Client: My target is a DinB family protein: MGLKRKITEFVAGLFLERPTQDKSYAELAQQLEEAGQSIEARLSERKYTEFNHRVLTHIIGIECWGQSRLRVFLGDPFVQDEYNGYRPARDVPWDELVGQFASTRSETISLARGLNSASVAPDKTVLHNQLGSLSARAWLRYLQTHASREIMQVR

My starting design is an 87-residue minibinder: DDDDDDDEDGIGLLPPQELLRMFKKIADISKKYGMPKSTAKKYLNEGYLDYIREQEEYVDFDSMNDKEMDKVVEKIVKKAVKKIKKQ

Modelled complex:
Amino acid sequence: MGLKRKITEFVAGLFLERPTQDKSYAELAQQLEEAGQSIEARLSERKYTEFNHRVLTHIIGIECWGQSRLRVFLGDPFVQDEYNGYRPARDVPWDELVGQFASTRSETISLARGLNSASVAPDKTVLHNQLGSLSARAWLRYLQTHASREIMQVR
Amino acid sequence: DDDDDDDEDGIGLLPPQELLRMFKKIADISKKYGMPKSTAKKYLNEGYLDYIREQEEYVDFDSMNDKEMDKVVEKIVKKAVKKIKKQ
């Protein structure tokens, strides 16, 4: 139990906190925008399959859940929830779902800019269910890298 | 040494909870085949891409338990080693 927590903290430190410790929220927002444009380009070349729909609902679910955690840095109360409740419905048509990704990423970028404007302290953290307490910068990197990883499964 | 490089294209391919397993494998491959860790990481990322492209069903890394993740990581490592040996 203590070992798993130490391993989790080491992973979050090495892959999320360390790579973002010298980056501004504005820089991270730009990286989200660029990564989002690449994802949208890949989606525009793909058609509905049940497989692709599952990938994209997962990406959107994680990002919308992550947005709720980013809002905690900006004053919202913390809610202990998880990403499955944020997934778009299974019957959302593919073209609509692709548009939902674009609007979801636009909101994440808006939140990153809000963190910049509010000068959210680098030592403030919000809990990630699996990775422990993360800084806002680590949250932004998590959301970017998760979506960029998952989109590689789209066929 | 060079295991601290900030190559975001390489490091962002797996969720962080899986990357600890991959971090260990990067070091193992680097030592076994006498290559920089950055090169070993490149081969492991290529193995990851081959692995996901071969799957018939969506691979949900966020829902895997430790046993499932160990099995997937071993398959990714085998694909990376195959690419190394083709050199």

How does it sit?

Consultant: All the structures and outcomes here are computed, and none is measured. The binder's first helix lays Leu19, Leu20 and Phe23 over a hydrophobic target patch around Val11, Leu14 and Phe15. Its second helix meets target Met152. In the following loop, binder Tyr58 nestles against target Phe51 and Val55, while binder Asp62 forms a salt bridge with target Arg149.

Client: What does p.Leu19Gln do in the first trial?

Consultant: The design is more likely to bind, by the model, and becomes the baseline. Like leucine, binder Gln19 rests against target Phe15, and binder Pro16 now reaches target Val11 and Phe15, though some other hydrophobic contacts go. Glutamine may offer similar packing with a tip better suited to water.

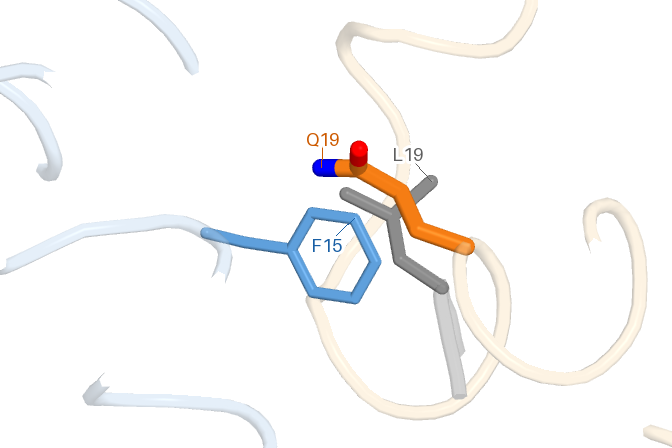
Binder p.Leu19Gln beside target Phe15, with the old side chain gray, the new one orange and target residues blue. Dashes in these pictures mark polar contacts in a single prediction; the text follows the consensus of the predictions, so the two can differ.

Client: And p.Gln19Asn with p.Asp62Leu?

Consultant: That pair is far less likely to bind, by the model. The binder cannot be placed reliably, so its new contacts are unknown. Leucine cannot reproduce Asp62's salt bridge or its hydrogen bonds to target His58 and His146, but shortening binder Gln19 may matter too.

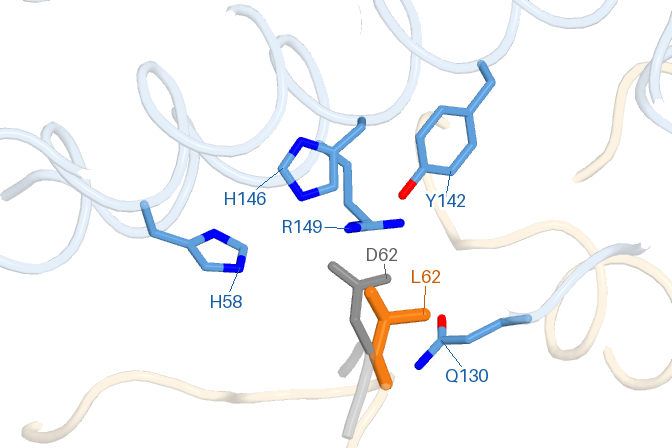
Binder p.Asp62Leu among target His58, His146 and Arg149.

Client: What about p.Pro15Ile with p.Asp62His?

Consultant: The model makes binding far less likely. The binder shifts, and its loop residue 15 leaves target Arg149 to graze Gln130. Binder His62 finds target Tyr83 and hydrogen-bonds to Gln130, but lacks the salt bridge. Both changes give up a hold on Arg149, so either could be responsible.

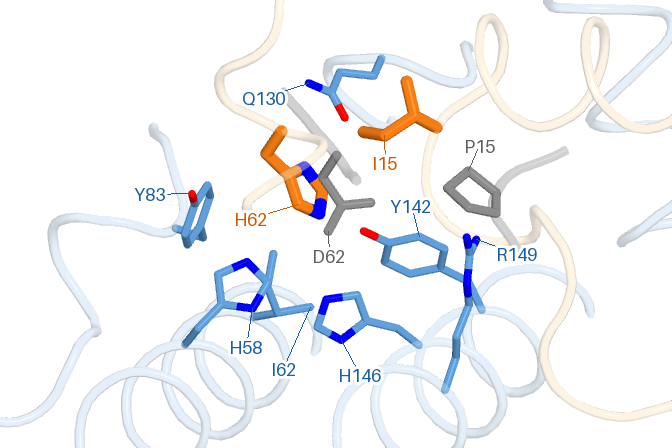
Binder p.Pro15Ile and p.Asp62His with target Tyr83, Gln130 and Arg149.

Client: How do p.Leu49Val and p.Ile52Asp fare in the second helix?

Consultant: They leave the design far less likely to bind, by the model. The shorter valine loses target Met152. Aspartate keeps the backbone hydrogen bond to target Arg155 and adds a salt bridge there, but gives up isoleucine's packing against target Gln153. The charge pair apparently cannot replace that packing.

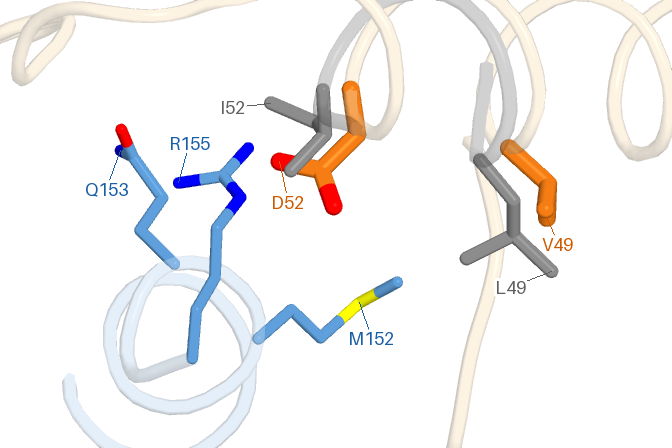
Binder p.Leu49Val and p.Ile52Asp near target Met152, Gln153 and Arg155.

Client: What happens with p.Asp7Lys and p.Pro16Leu?

Consultant: Binding is predicted to be far less likely. Reversing the charge in the binder's opening loop removes a salt bridge to target Arg141. In its first helix, leucine loses proline's contact with target Val11, and nearby binder Leu13 lets go of target Thr145 and Ser148. This trial cannot divide the blame.

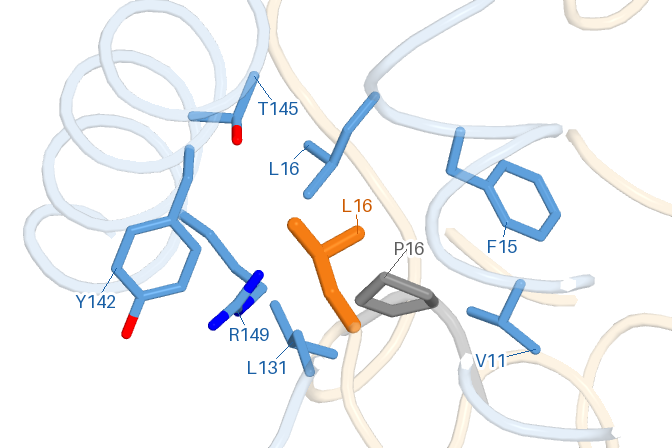
Binder p.Pro16Leu among target Val11, Phe15, Leu16 and Leu131.

Client: And p.Phe61Leu alone?

Consultant: It is about as likely to bind, by the model, so the baseline keeps Phe61. Either side chain at this loop position lies against target Arg149, suggesting that the contact needs no aromatic ring.

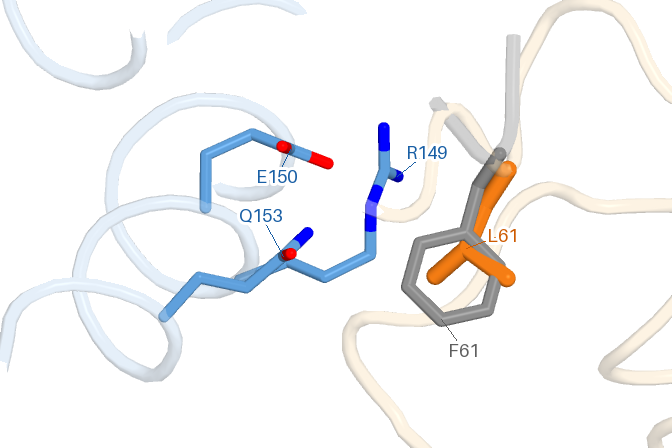
Binder p.Phe61Leu beside target Arg149, Glu150 and Gln153.

Client: What does p.Leu14Phe do?

Consultant: The model finds it less likely to bind. Both side chains only brush target Arg149, so direct contacts explain little. Binder Leu13 loses target Thr145 and Ser148, however, hinting that the bulkier ring disturbs the loop.

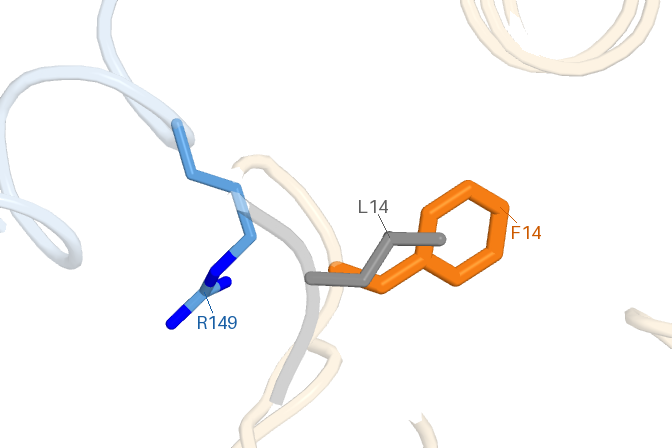
Binder p.Leu14Phe near target Arg149.

Client: How about p.Gln19Glu with p.Glu56Arg?

Consultant: This design is less likely to bind, by the model. Binder Glu19 keeps target Phe15 and adds Val11, while binder loop residue 56 hardly reaches target Phe51 and Arg155 with either charge. The binder shifts and its Leu13 loses target Ser148 and Arg149, which may outweigh the added packing.

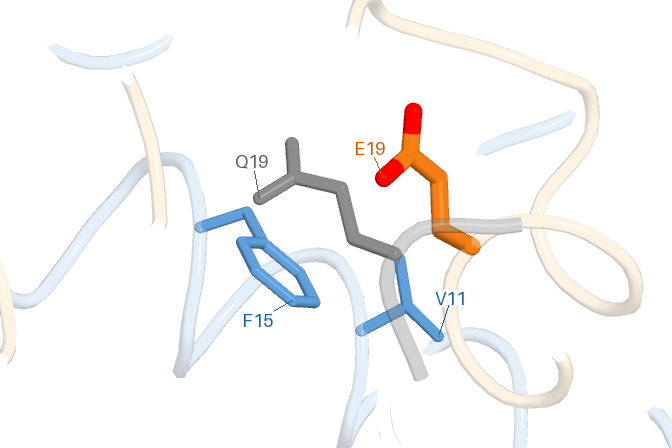
Binder p.Gln19Glu beside target Val11 and Phe15.

Client: And p.Tyr48Asn with p.Glu57Gln?

Consultant: Binding comes out less likely in the prediction. In the second helix, the small, polar asparagine loses tyrosine's contact with target Met152. Binder loop residue 57 only skims target Phe51 before and after, so the missing ring is the likelier cause, though it is not isolated.

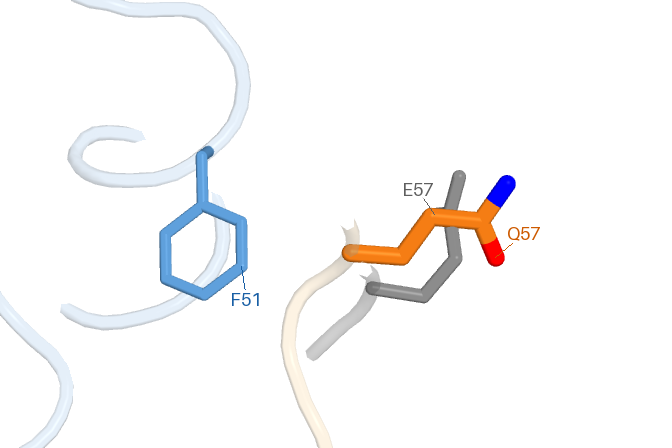
Binder p.Glu57Gln near target Phe51.

Client: What comes of p.Leu14Ile with p.Pro15Glu?

Consultant: By the model, it is far less likely to bind. Binder residue 14 loses its faint touch on target Arg149, and Glu15 trades proline's packing there for a glancing contact with target Gln130. The binder shifts, breaking its Leu13 backbone hydrogen bond to Arg149. Proline's rigid ring may help hold this loop in position.

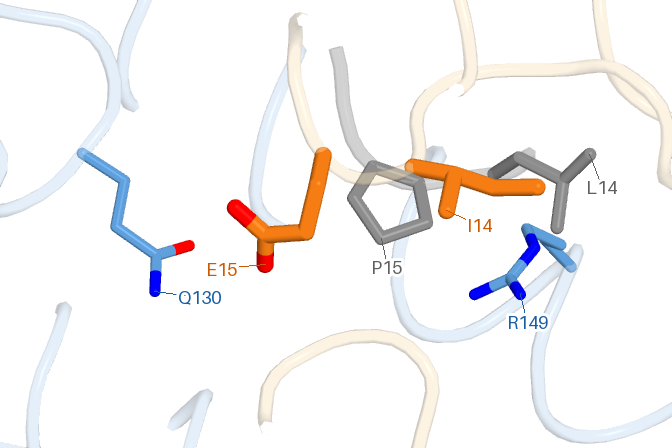
Binder p.Leu14Ile and p.Pro15Glu near target Gln130 and Arg149, with the old binder laid onto the new pose.

Client: What if p.Pro15Ile comes with p.Glu56Asp?

Consultant: The model rates that less likely to bind than the baseline. Isoleucine again gives up target Arg149, and binder Pro16 loses target Phe15. Binder residue 56 stays marginal, brushing target Phe51 but no longer Arg155. That points toward the missing proline without proving it.

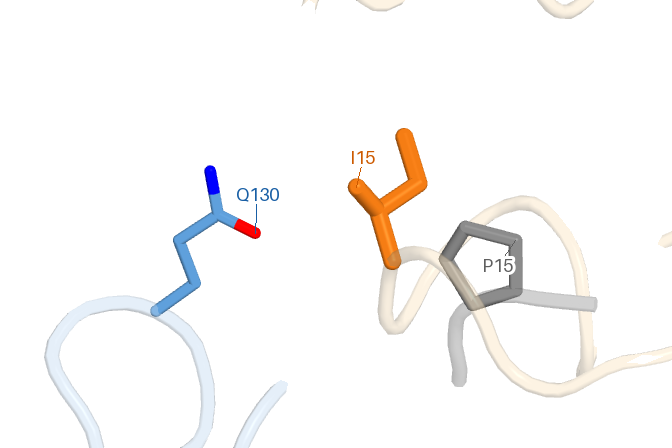
Binder p.Pro15Ile near target Gln130, with the old binder superimposed on the new pose.

Client: How does the trial of p.Leu13Asn and p.Phe23Arg go?

Consultant: The design is more likely to bind, by the model, and both changes join Gln19 in the baseline. Asparagine preserves leucine's contacts with target Thr145, Ser148 and Arg149, including the backbone hydrogen bond. Binder Phe23 has no stable contact in the previous baseline, whereas Arg23 lies along target Leu14 and Phe15. Its long stem may cover the patch while its charge stays in water, but either change could supply the gain.

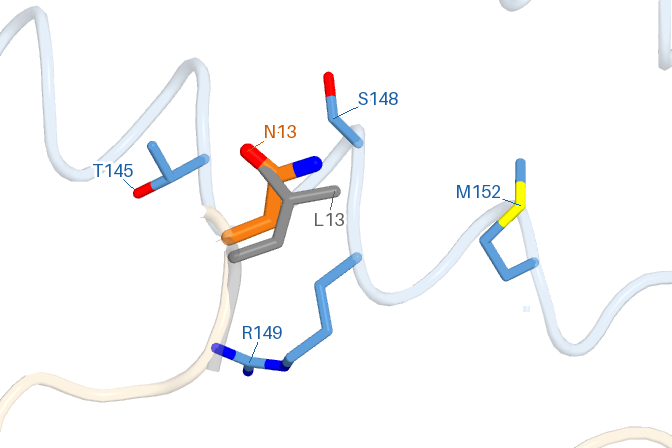
Binder p.Leu13Asn among target Thr145, Ser148, Arg149 and Met152.

Client: And p.Pro15Ala with p.Gln19Lys?

Consultant: Predicted binding becomes far less likely. Alanine scarcely reaches target Arg149, where proline sits snugly, and binder Asn13 loses its backbone hydrogen bond there. Lysine keeps target Phe15 but brings a positive charge near target Arg141. A looser loop and repulsion could both contribute.

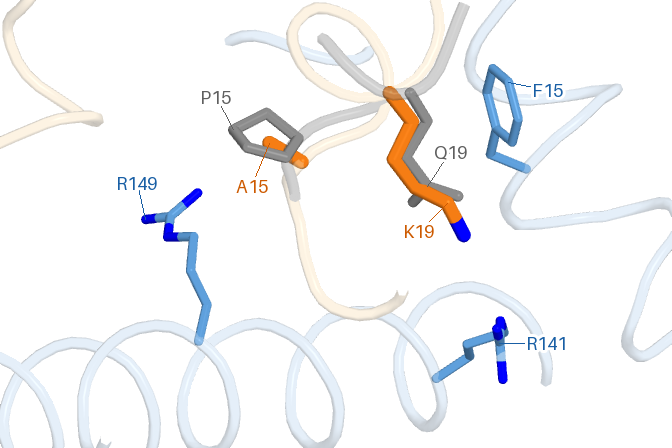
Binder p.Pro15Ala and p.Gln19Lys with target Phe15, Arg141 and Arg149.

Client: What does p.Lys67Asp do?

Consultant: The model leaves binding about as likely, and the baseline keeps Lys67. Neither residue at this third-helix position makes lasting contact with the target, which probably explains why reversing the charge matters so little.

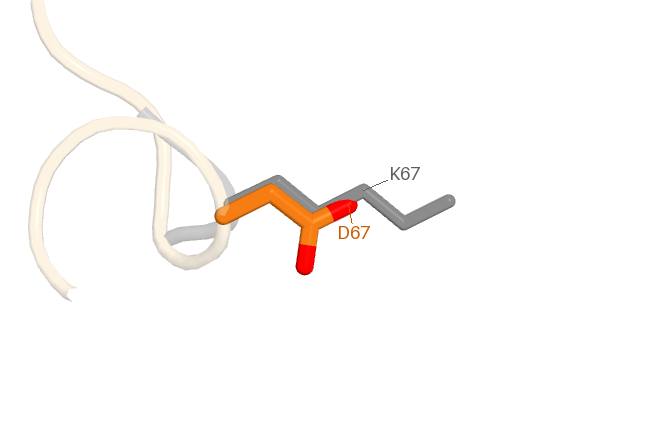
Binder p.Lys67Asp, with no target residue close enough to draw.

Client: What about p.Gly12Ser, p.Thr39Ile and p.Lys41Arg together?

Consultant: That design is more likely to bind, by the model, and all three enter the baseline. Binder loop residue 12 only grazes target Arg141 and Thr145 either way, and second-helix residues 39 and 41 never engage the target consistently. Binder Arg23 even loses target Leu14. The contacts do not explain this gain.

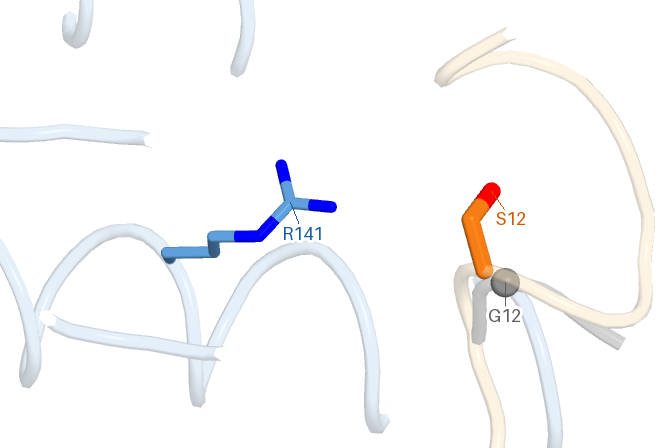
Binder p.Gly12Ser near target Arg141.

Client: And p.Asn13Gly alone?

Consultant: It is far less likely to bind, by the model. Asparagine's packing and backbone hydrogen bond give way to faint contacts around target Arg149 and Met152. The binder shifts, its Pro15 leaving target Arg149 and its Pro16 leaving target Val11 and Phe15. Flexible and lacking a side chain, glycine probably fails to anchor the loop.

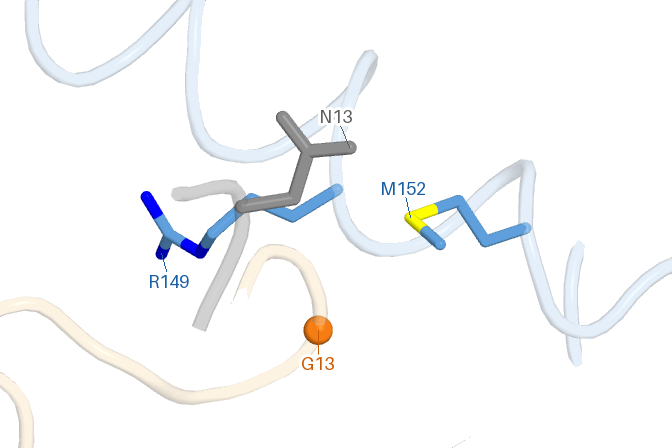
Binder p.Asn13Gly near target Arg149 and Met152, with the old binder laid onto the new pose.

Client: How about p.Pro16Leu with p.Tyr48Phe?

Consultant: The prediction makes binding far less likely. Leucine loses proline's contact with target Leu131, and phenylalanine loses tyrosine's light touch on target Arg149. The binder shifts, pulling its Asn13 off target Thr145 and Ser148. Both trials containing p.Pro16Leu dislodge residue 13, suggesting that proline shapes the junction of loop and helix.

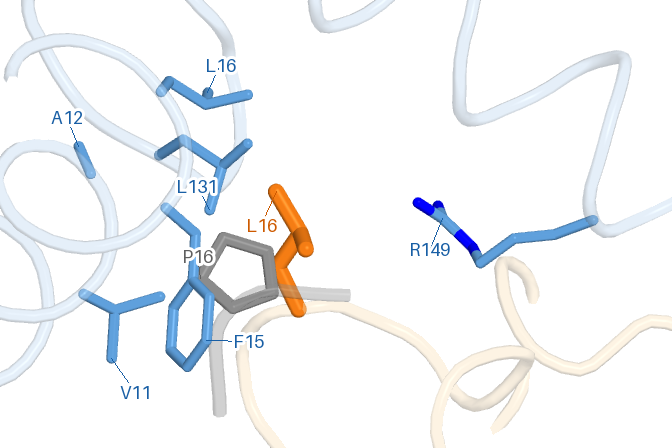
Binder p.Pro16Leu with target Val11, Phe15, Leu16 and Leu131.

Client: Which design is best overall?

Consultant: The one carrying p.Gly12Ser, p.Leu13Asn, p.Leu19Gln, p.Phe23Arg, p.Thr39Ile and p.Lys41Arg. By the model, it is far more likely to bind than the start, and its interface is confidently predicted. Its sequence is: DDDDDDDEDGISNLPPQEQLRMRKKIADISKKYGMPKSIARKYLNEGYLDYIREQEEYVDFDSMNDKEMDKVVEKIVKKAVKKIKKQ

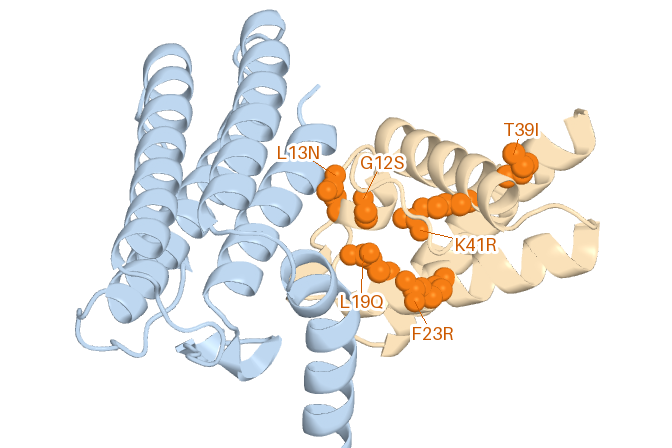
The final complex, with the target pale blue, the binder pale orange and side chains that differ from the start as orange spheres.

Client: So what does this target want from a binder?

Consultant: The predictions favor a loop seated against target Thr145, Ser148 and Arg149, with a side chain such as asparagine or leucine at binder position 13. They favor prolines at 15 and 16, although neither is ever changed alone. The target patch around Val11 and Phe15 suits binder Pro16 and Leu20, alongside the long, polar-tipped Gln19 and Arg23.

Further along, they favor bulky hydrophobic residues at binder positions 48, 49 and 52, near target Met152, and phenylalanine or leucine at 61. The acidic binder residues Asp7 and Asp62 pair with target Arg141 and Arg149, respectively. Binder Tyr58 contributes packing and a hydrogen bond to target Glu150, though no trial probes it.

In the binder, the predictions argue against glycine at 13 and phenylalanine at 14. Less certainly, since those changes come in pairs, they disfavor replacing either proline, removing the acids at 7 and 62, shrinking the second helix's hydrophobic side chains, or putting a charge at 19.